Interface changes in an antibody Fv designed against an Actinomycetes glutaredoxin

Glutaredoxin target: MGEIVVYSADWCGDCRRAKAWFRENGVPFTEVDVEHDEVARERAVGIAGGRKNIPVVVLADGTVLVEPTNTQLASAIAVEG

Starting Fv: VH: QVQLQESGPGLVKPSETLSLTCTVSGFSLSFGAWHWVRQAPGKGLEWLGVIKHFGSTEYNTPFTSRLTISVDTSKNQFSLKLSSVTAADTAVYYCARQGKGDDIHWGQGTLVTVSS VL: EIVLTQSPDFQSVTPKEKVTITCRASQSVENYLHWYQQKPDQSPKLLIKHASELMSGIPSRFSGSGSGTDFTLTINSLEAEDAATYYCQQVWSNPWTFGQGTKLEIK

Binder residues are marked HC (heavy chain) or LC (light chain), unmarked residues belong to the target, and numbering is sequential along each chain. At the starting site, HC Ala33, HC Lys52, HC His53 and HC Gln98 surround Trp11, in a target loop. Arg16, on a helix, forms a salt bridge with HC Asp102 and lies against LC Tyr32 and LC Trp92. All structures and outcomes are computed predictions, with no binding measured. Each mutant is built on and compared with the baseline, the best design so far.

If HC Asp102Tyr and LC Trp92Lys are made, the Fv is predicted to bind worse. The changes remove an acid and an aromatic ring from around Arg16 and add a positive charge that may repel it. No reliable pose emerges to test this explanation.

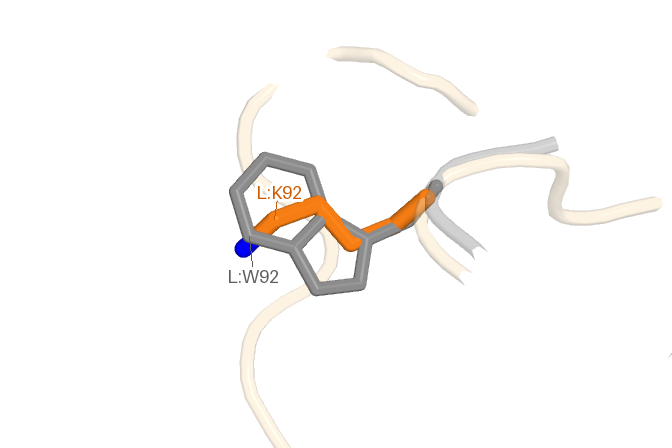
LC Trp92Lys is shown with the old binder laid onto the new pose, with old side chains gray, new ones orange and target residues, wherever drawn, blue. Only one of the repeated predictions is pictured each time, with dashes for its possible hydrogen bonds; the text counts only contacts that most of the models share.

For predicted binding, HC Ala33Met with HC Asp102Ser is detrimental. Methionine may crowd Trp11 where alanine fits, and serine lacks the charge to pair with Arg16, but the mutant's placement is too uncertain to show either effect.

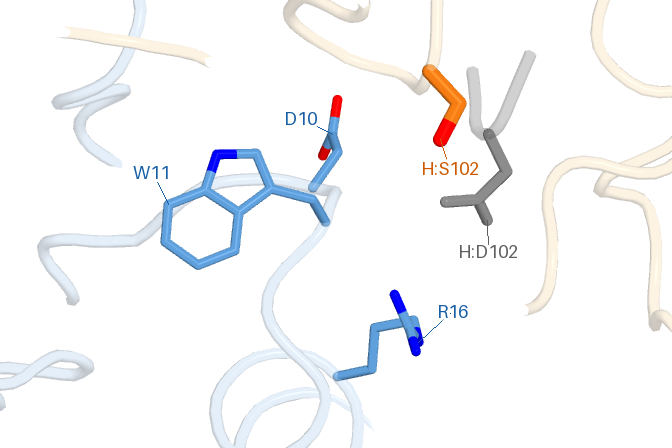
HC Asp102Ser is shown with target Asp10, Trp11 and Arg16.

The mutant carrying HC Lys52Asn and HC Phe54Asp is a weaker predicted binder than the baseline. The lysine originally rests on Trp11, and the phenylalanine on Val34, Arg41, Lys52 and Ile54. Short polar replacements probably sacrifice this packing, although their contacts cannot be assigned.

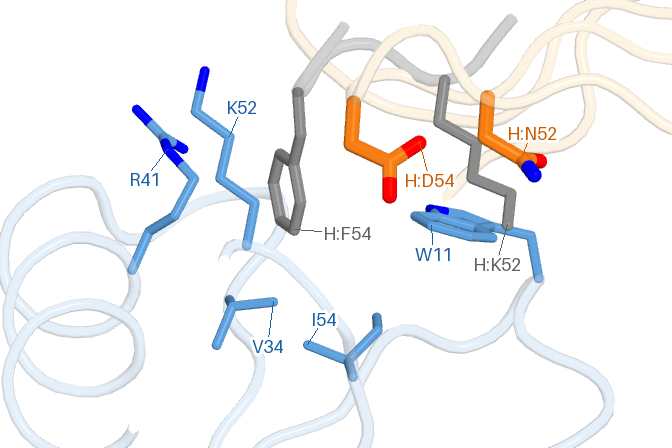
HC Lys52Asn and HC Phe54Asp are shown with target Trp11, Val34, Arg41, Lys52 and Ile54.

With HC Phe54Met and HC Asp102Leu, the Fv is expected to hold the target less firmly. A flexible chain replaces the packed ring, and leucine cannot form the Arg16 salt bridge. Without a dependable pose, the cause remains open.

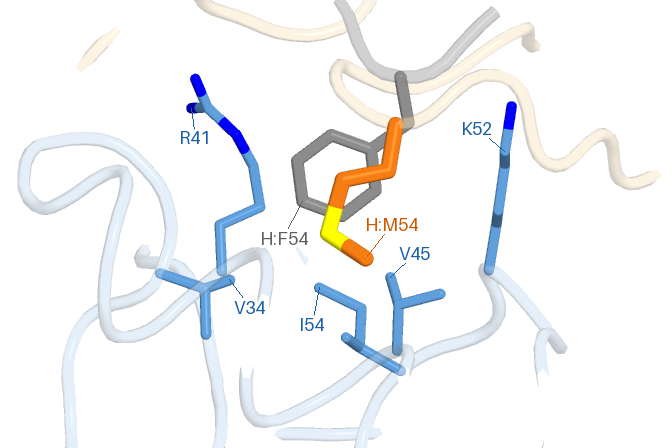
HC Phe54Met is shown with target Val34, Arg41, Val45, Lys52 and Ile54.

If HC Ala33Val and LC Tyr32Ile are introduced, predicted binding worsens. Branched aliphatic side chains may fit poorly where alanine meets Trp11 and a flat ring meets Arg16, though the mutant complex is again uncertain.

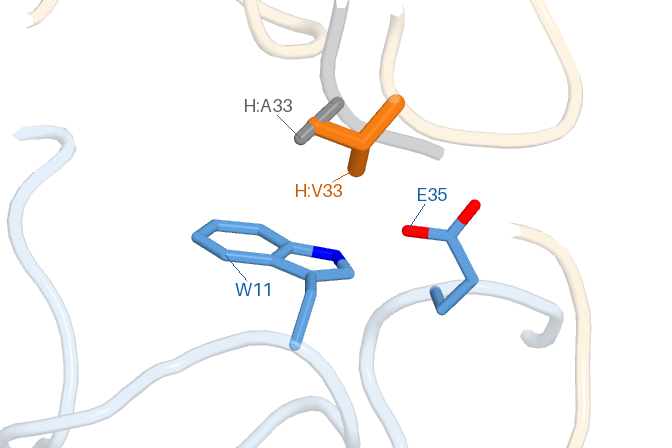
HC Ala33Val is shown with target Trp11 and Glu35.

As far as modelled binding goes, LC Asn94Asp with LC Pro95Ala is highly beneficial, and this mutant becomes the baseline. Neither original residue contacts the target steadily. LC Asp94 now rests on Gly13 and hydrogen-bonds to the backbone of Gly13 and Asp14. These residues begin a helix, where exposed amides typically welcome a carboxylate, which may outweigh repulsion from the Asp14 side chain. LC Ala95 makes no lasting contact but may free the loop, so the credit cannot be divided. HC Phe31 also reaches Arg41, while HC Gly32 loses its backbone bond to Glu35.

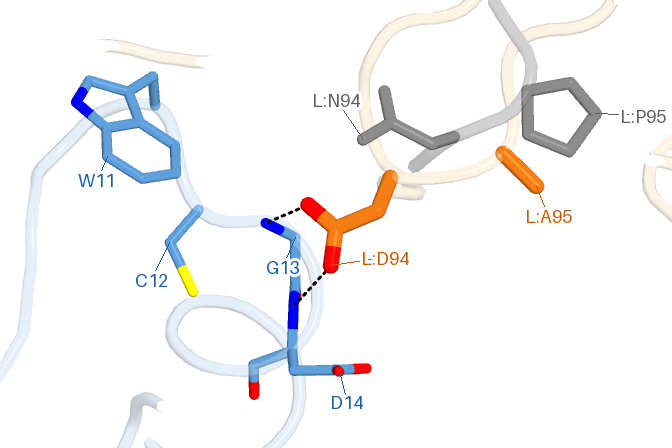
LC Asn94Asp and LC Pro95Ala are shown with target Trp11, Cys12, Gly13 and Asp14.

Set against this baseline, the mutant with HC Ser56Tyr and HC Gly101Leu is a weaker predicted binder. Tyrosine lies against Glu67, which serine only grazes, and leucine retains glycine's backbone hydrogen bond to Asp10. Further contacts appear elsewhere, so the contacts do not explain the decline.

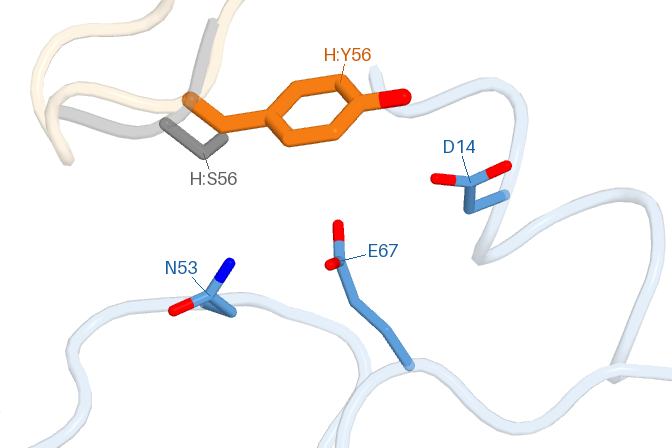
HC Ser56Tyr is shown with target Asp14, Asn53 and Glu67.

With HC Gly32Asn and LC Asp94Arg, the modelled Fv holds the target less firmly. Asparagine, like glycine, only brushes Trp11 and Glu35. Arginine gains a salt bridge with Asp14 but gives up the bonds to the helix backbone. Despite new hydrogen bonds elsewhere, the trade appears unfavorable, suggesting that capping the helix matters more than matching the charge of Asp14.

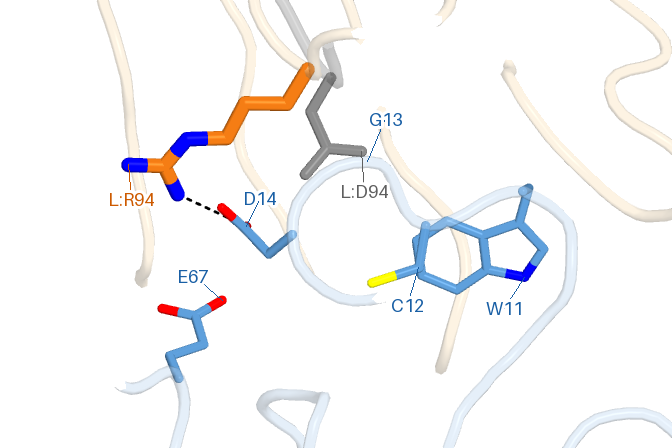
LC Asp94Arg is shown with target Trp11, Cys12, Gly13, Asp14 and Glu67.

If HC Gly101Pro and HC Asp102Arg are made, the Fv is expected to bind worse. Proline, which has no amide hydrogen, loses the backbone bond to Asp10. Arginine loses the Arg16 salt bridge and finds no stable partner, plausibly through charge repulsion. HC Gln98 also stops packing against Trp11.

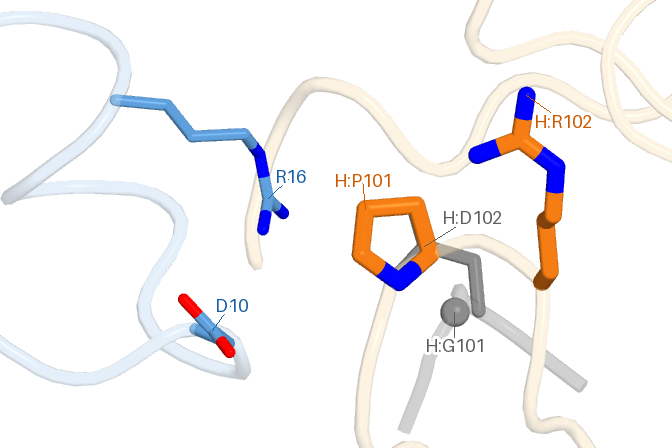
HC Gly101Pro and HC Asp102Arg are shown with target Asp10 and Arg16, the old binder laid onto the new pose.

For predicted binding, HC Phe54Asn with LC Val91Leu is about neutral, and the baseline stands. Asparagine gives up the ring's packing on Arg41 and Lys52 and only skims Asn53, while leucine preserves the backbone bond to Arg16. Arg16 switches its salt bridge from HC Asp102 to LC Asp94, and HC Phe31 meets Trp11, rearrangements that may offset the loss.

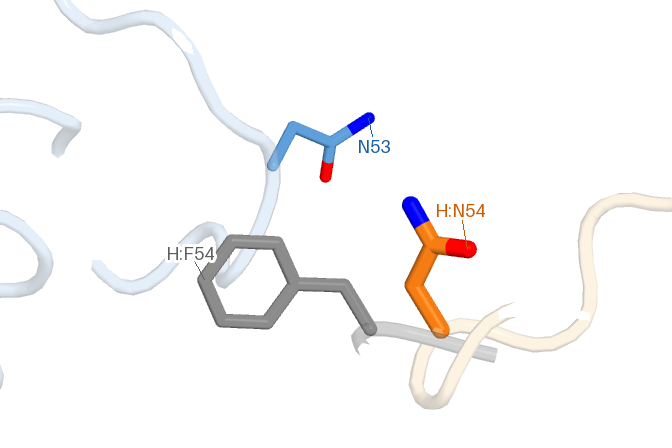
HC Phe54Asn is shown with target Asn53, the old binder laid onto the new pose.

The mutant carrying HC Phe54Tyr and HC Asp102Asn is a stronger predicted binder and becomes the baseline. Tyrosine stays against Lys52, exchanges Arg41 for Asn53 and hydrogen-bonds to Glu67, so a ring bearing a hydroxyl may suit this partly polar patch. Asparagine trades the Arg16 salt bridge for packing on Asp10, making that bridge appear dispensable here. LC Trp92 adds a backbone bond to Arg16, while LC Asp94 loses its bond to Asp14.

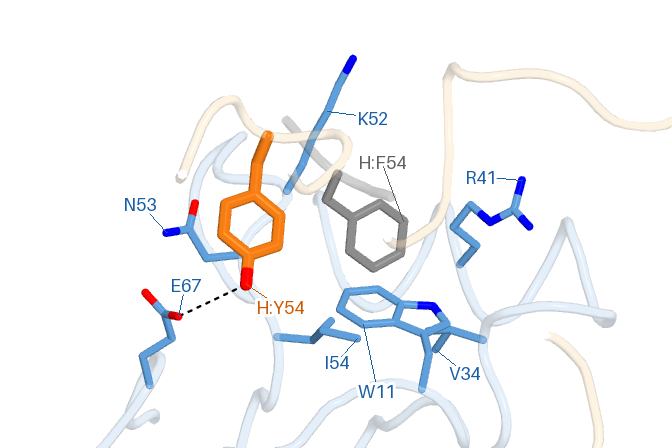
HC Phe54Tyr is shown with target residues including Arg41, Lys52, Asn53 and Glu67.

With HC Gly32Tyr and LC Ser93Leu, the Fv is predicted to hold the target more firmly, and both changes enter the baseline. Where glycine scarcely reaches Trp11, tyrosine packs against Trp11 and Glu35 and hydrogen-bonds to the latter, taking over from HC Phe31. HC Tyr54 loses its Glu67 bond but gains Trp11 and Ile54, and HC Ser56 bonds to Asn53. Leucine remains as peripheral as the serine it replaces, so tyrosine is the likelier contributor, although it is not tested alone.

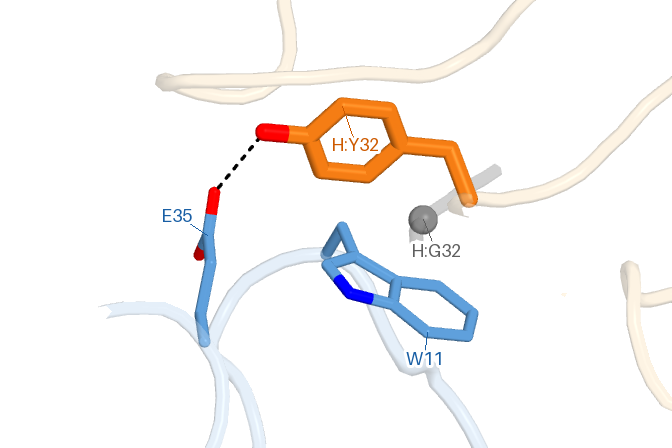
HC Gly32Tyr is shown with target Trp11 and Glu35.

If HC Tyr32Trp and HC Gly99Ile are made, predicted binding is far worse. Tryptophan loses Glu35 and only grazes Trp11, while isoleucine lacks even glycine's marginal contact with Trp11. HC Tyr54 also leaves Trp11, and HC Asn102 loses a hydrogen bond to Asp10. The added bulk may distort the fit around Trp11.

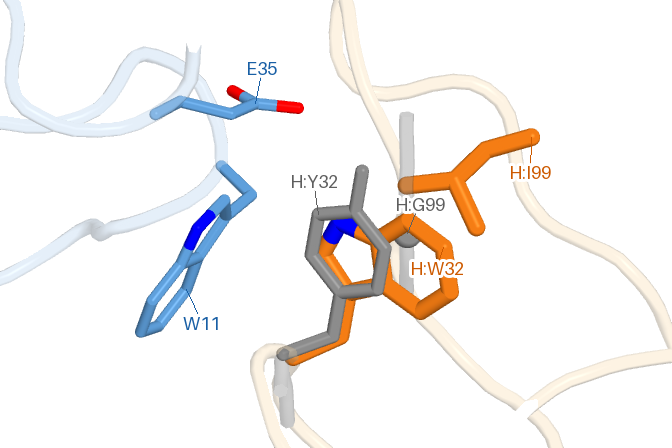
HC Tyr32Trp and HC Gly99Ile are shown with target Trp11 and Glu35.

For computed binding, HC Lys52Asp with HC Ser56Thr is strongly detrimental. In the baseline, the lysine lies along Trp11 and forms a salt bridge with Asp14, while the serine hydrogen-bonds to Asn53 and Glu67. Aspartate would offer less packing and face a like charge, and threonine may crowd its neighbors, but no trustworthy pose is available to confirm this.

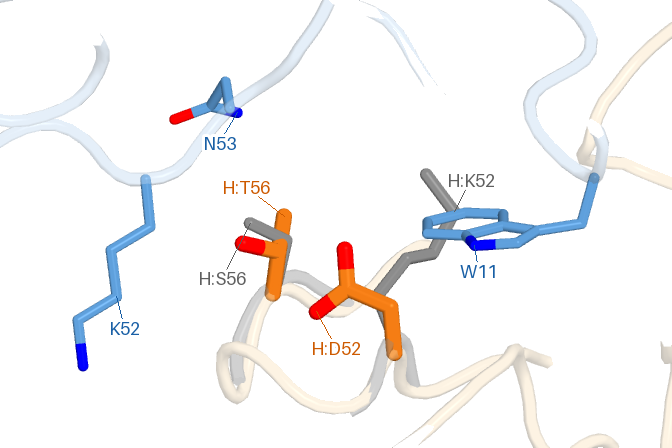
HC Lys52Asp and HC Ser56Thr are shown with target Trp11, Lys52 and Asn53, the old binder laid onto the new pose.

The mutant with HC Tyr32Gly and LC Val91Ile is a weaker predicted binder than the baseline. Glycine forfeits tyrosine's contacts with Trp11 and Glu35, and the return of HC Phe31 to both apparently fails to compensate. Isoleucine keeps the backbone bond to Arg16, which points toward the missing tyrosine without isolating it.

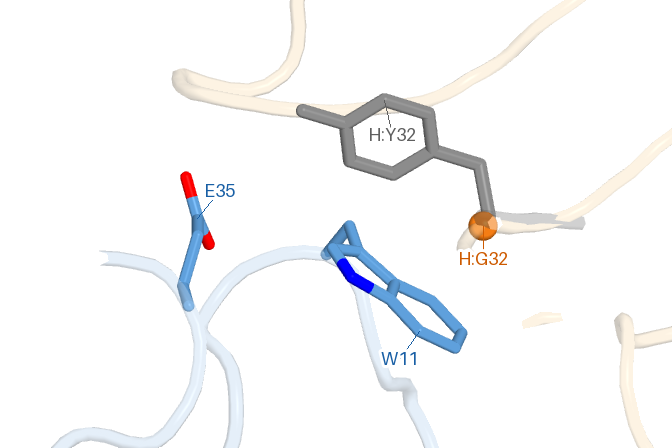
HC Tyr32Gly is shown with target Trp11 and Glu35.

With LC Val91Trp and LC Trp92Gln, the Fv is expected to hold the target less firmly. Both new residues pack against Arg16 and keep their backbone bonds to it, and glutamine adds a bond to its main chain. However, the indole's contact with Ala20 disappears, as do hydrogen bonds from HC Gln98 to Trp11 and HC Asn102 to Asp10. These losses may outweigh the gains.

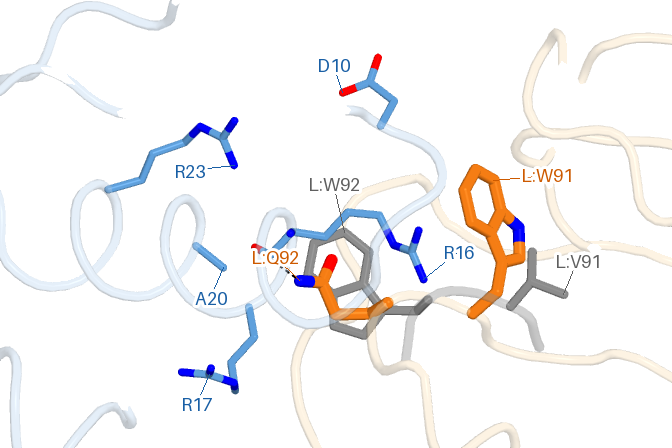
LC Val91Trp and LC Trp92Gln are shown with target Asp10, Arg16, Arg17, Ala20 and Arg23.

The best design carries HC Gly32Tyr, HC Phe54Tyr, HC Asp102Asn, LC Ser93Leu, LC Asn94Asp and LC Pro95Ala. Its interface is confidently modelled, and it is predicted to bind far better than the starting Fv.

Final Fv: VH: QVQLQESGPGLVKPSETLSLTCTVSGFSLSFYAWHWVRQAPGKGLEWLGVIKHYGSTEYNTPFTSRLTISVDTSKNQFSLKLSSVTAADTAVYYCARQGKGNDIHWGQGTLVTVSS VL: EIVLTQSPDFQSVTPKEKVTITCRASQSVENYLHWYQQKPDQSPKLLIKHASELMSGIPSRFSGSGSGTDFTLTINSLEAEDAATYYCQQVWLDAWTFGQGTKLEIK

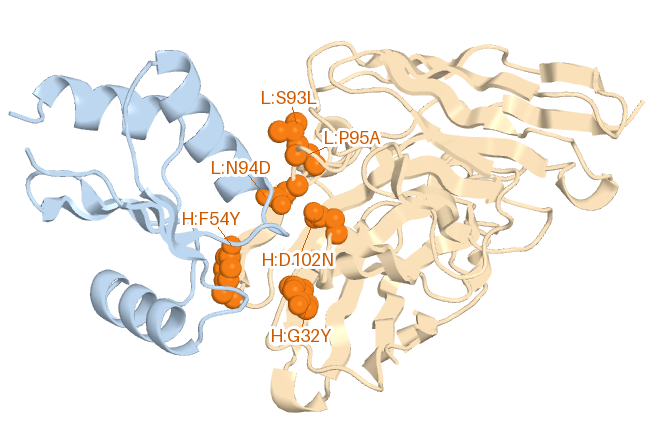
The final complex is shown with the target pale blue, the binder pale orange and side chains that differ from the start as orange spheres.

The predictions favor a binder that encloses Trp11, caps the helix at Gly13 and Asp14, and packs around Arg16. Near Trp11, they favor tyrosines at HC 32 and HC 54 for combined packing and hydrogen bonding, small residues at HC 33 and HC 99, and a lysine at HC 52 that also pairs with Asp14. Serine at HC 56 suits Asn53 and Glu67, and asparagine at HC 102 suits Asp10. Aspartate at LC 94, beside alanine at LC 95, supplies the helix cap, while aromatic rings at LC 32 and LC 92 and the backbone of LC 91 and LC 92 engage Arg16.

Because the changes come in pairs, individual preferences remain inferences. Within that limit, the predictions disfavor new positive charges at HC 102, LC 92 and LC 94, an acid at HC 52, tryptophan or glycine at HC 32, and added bulk at HC 33, HC 56, HC 99 or HC 101.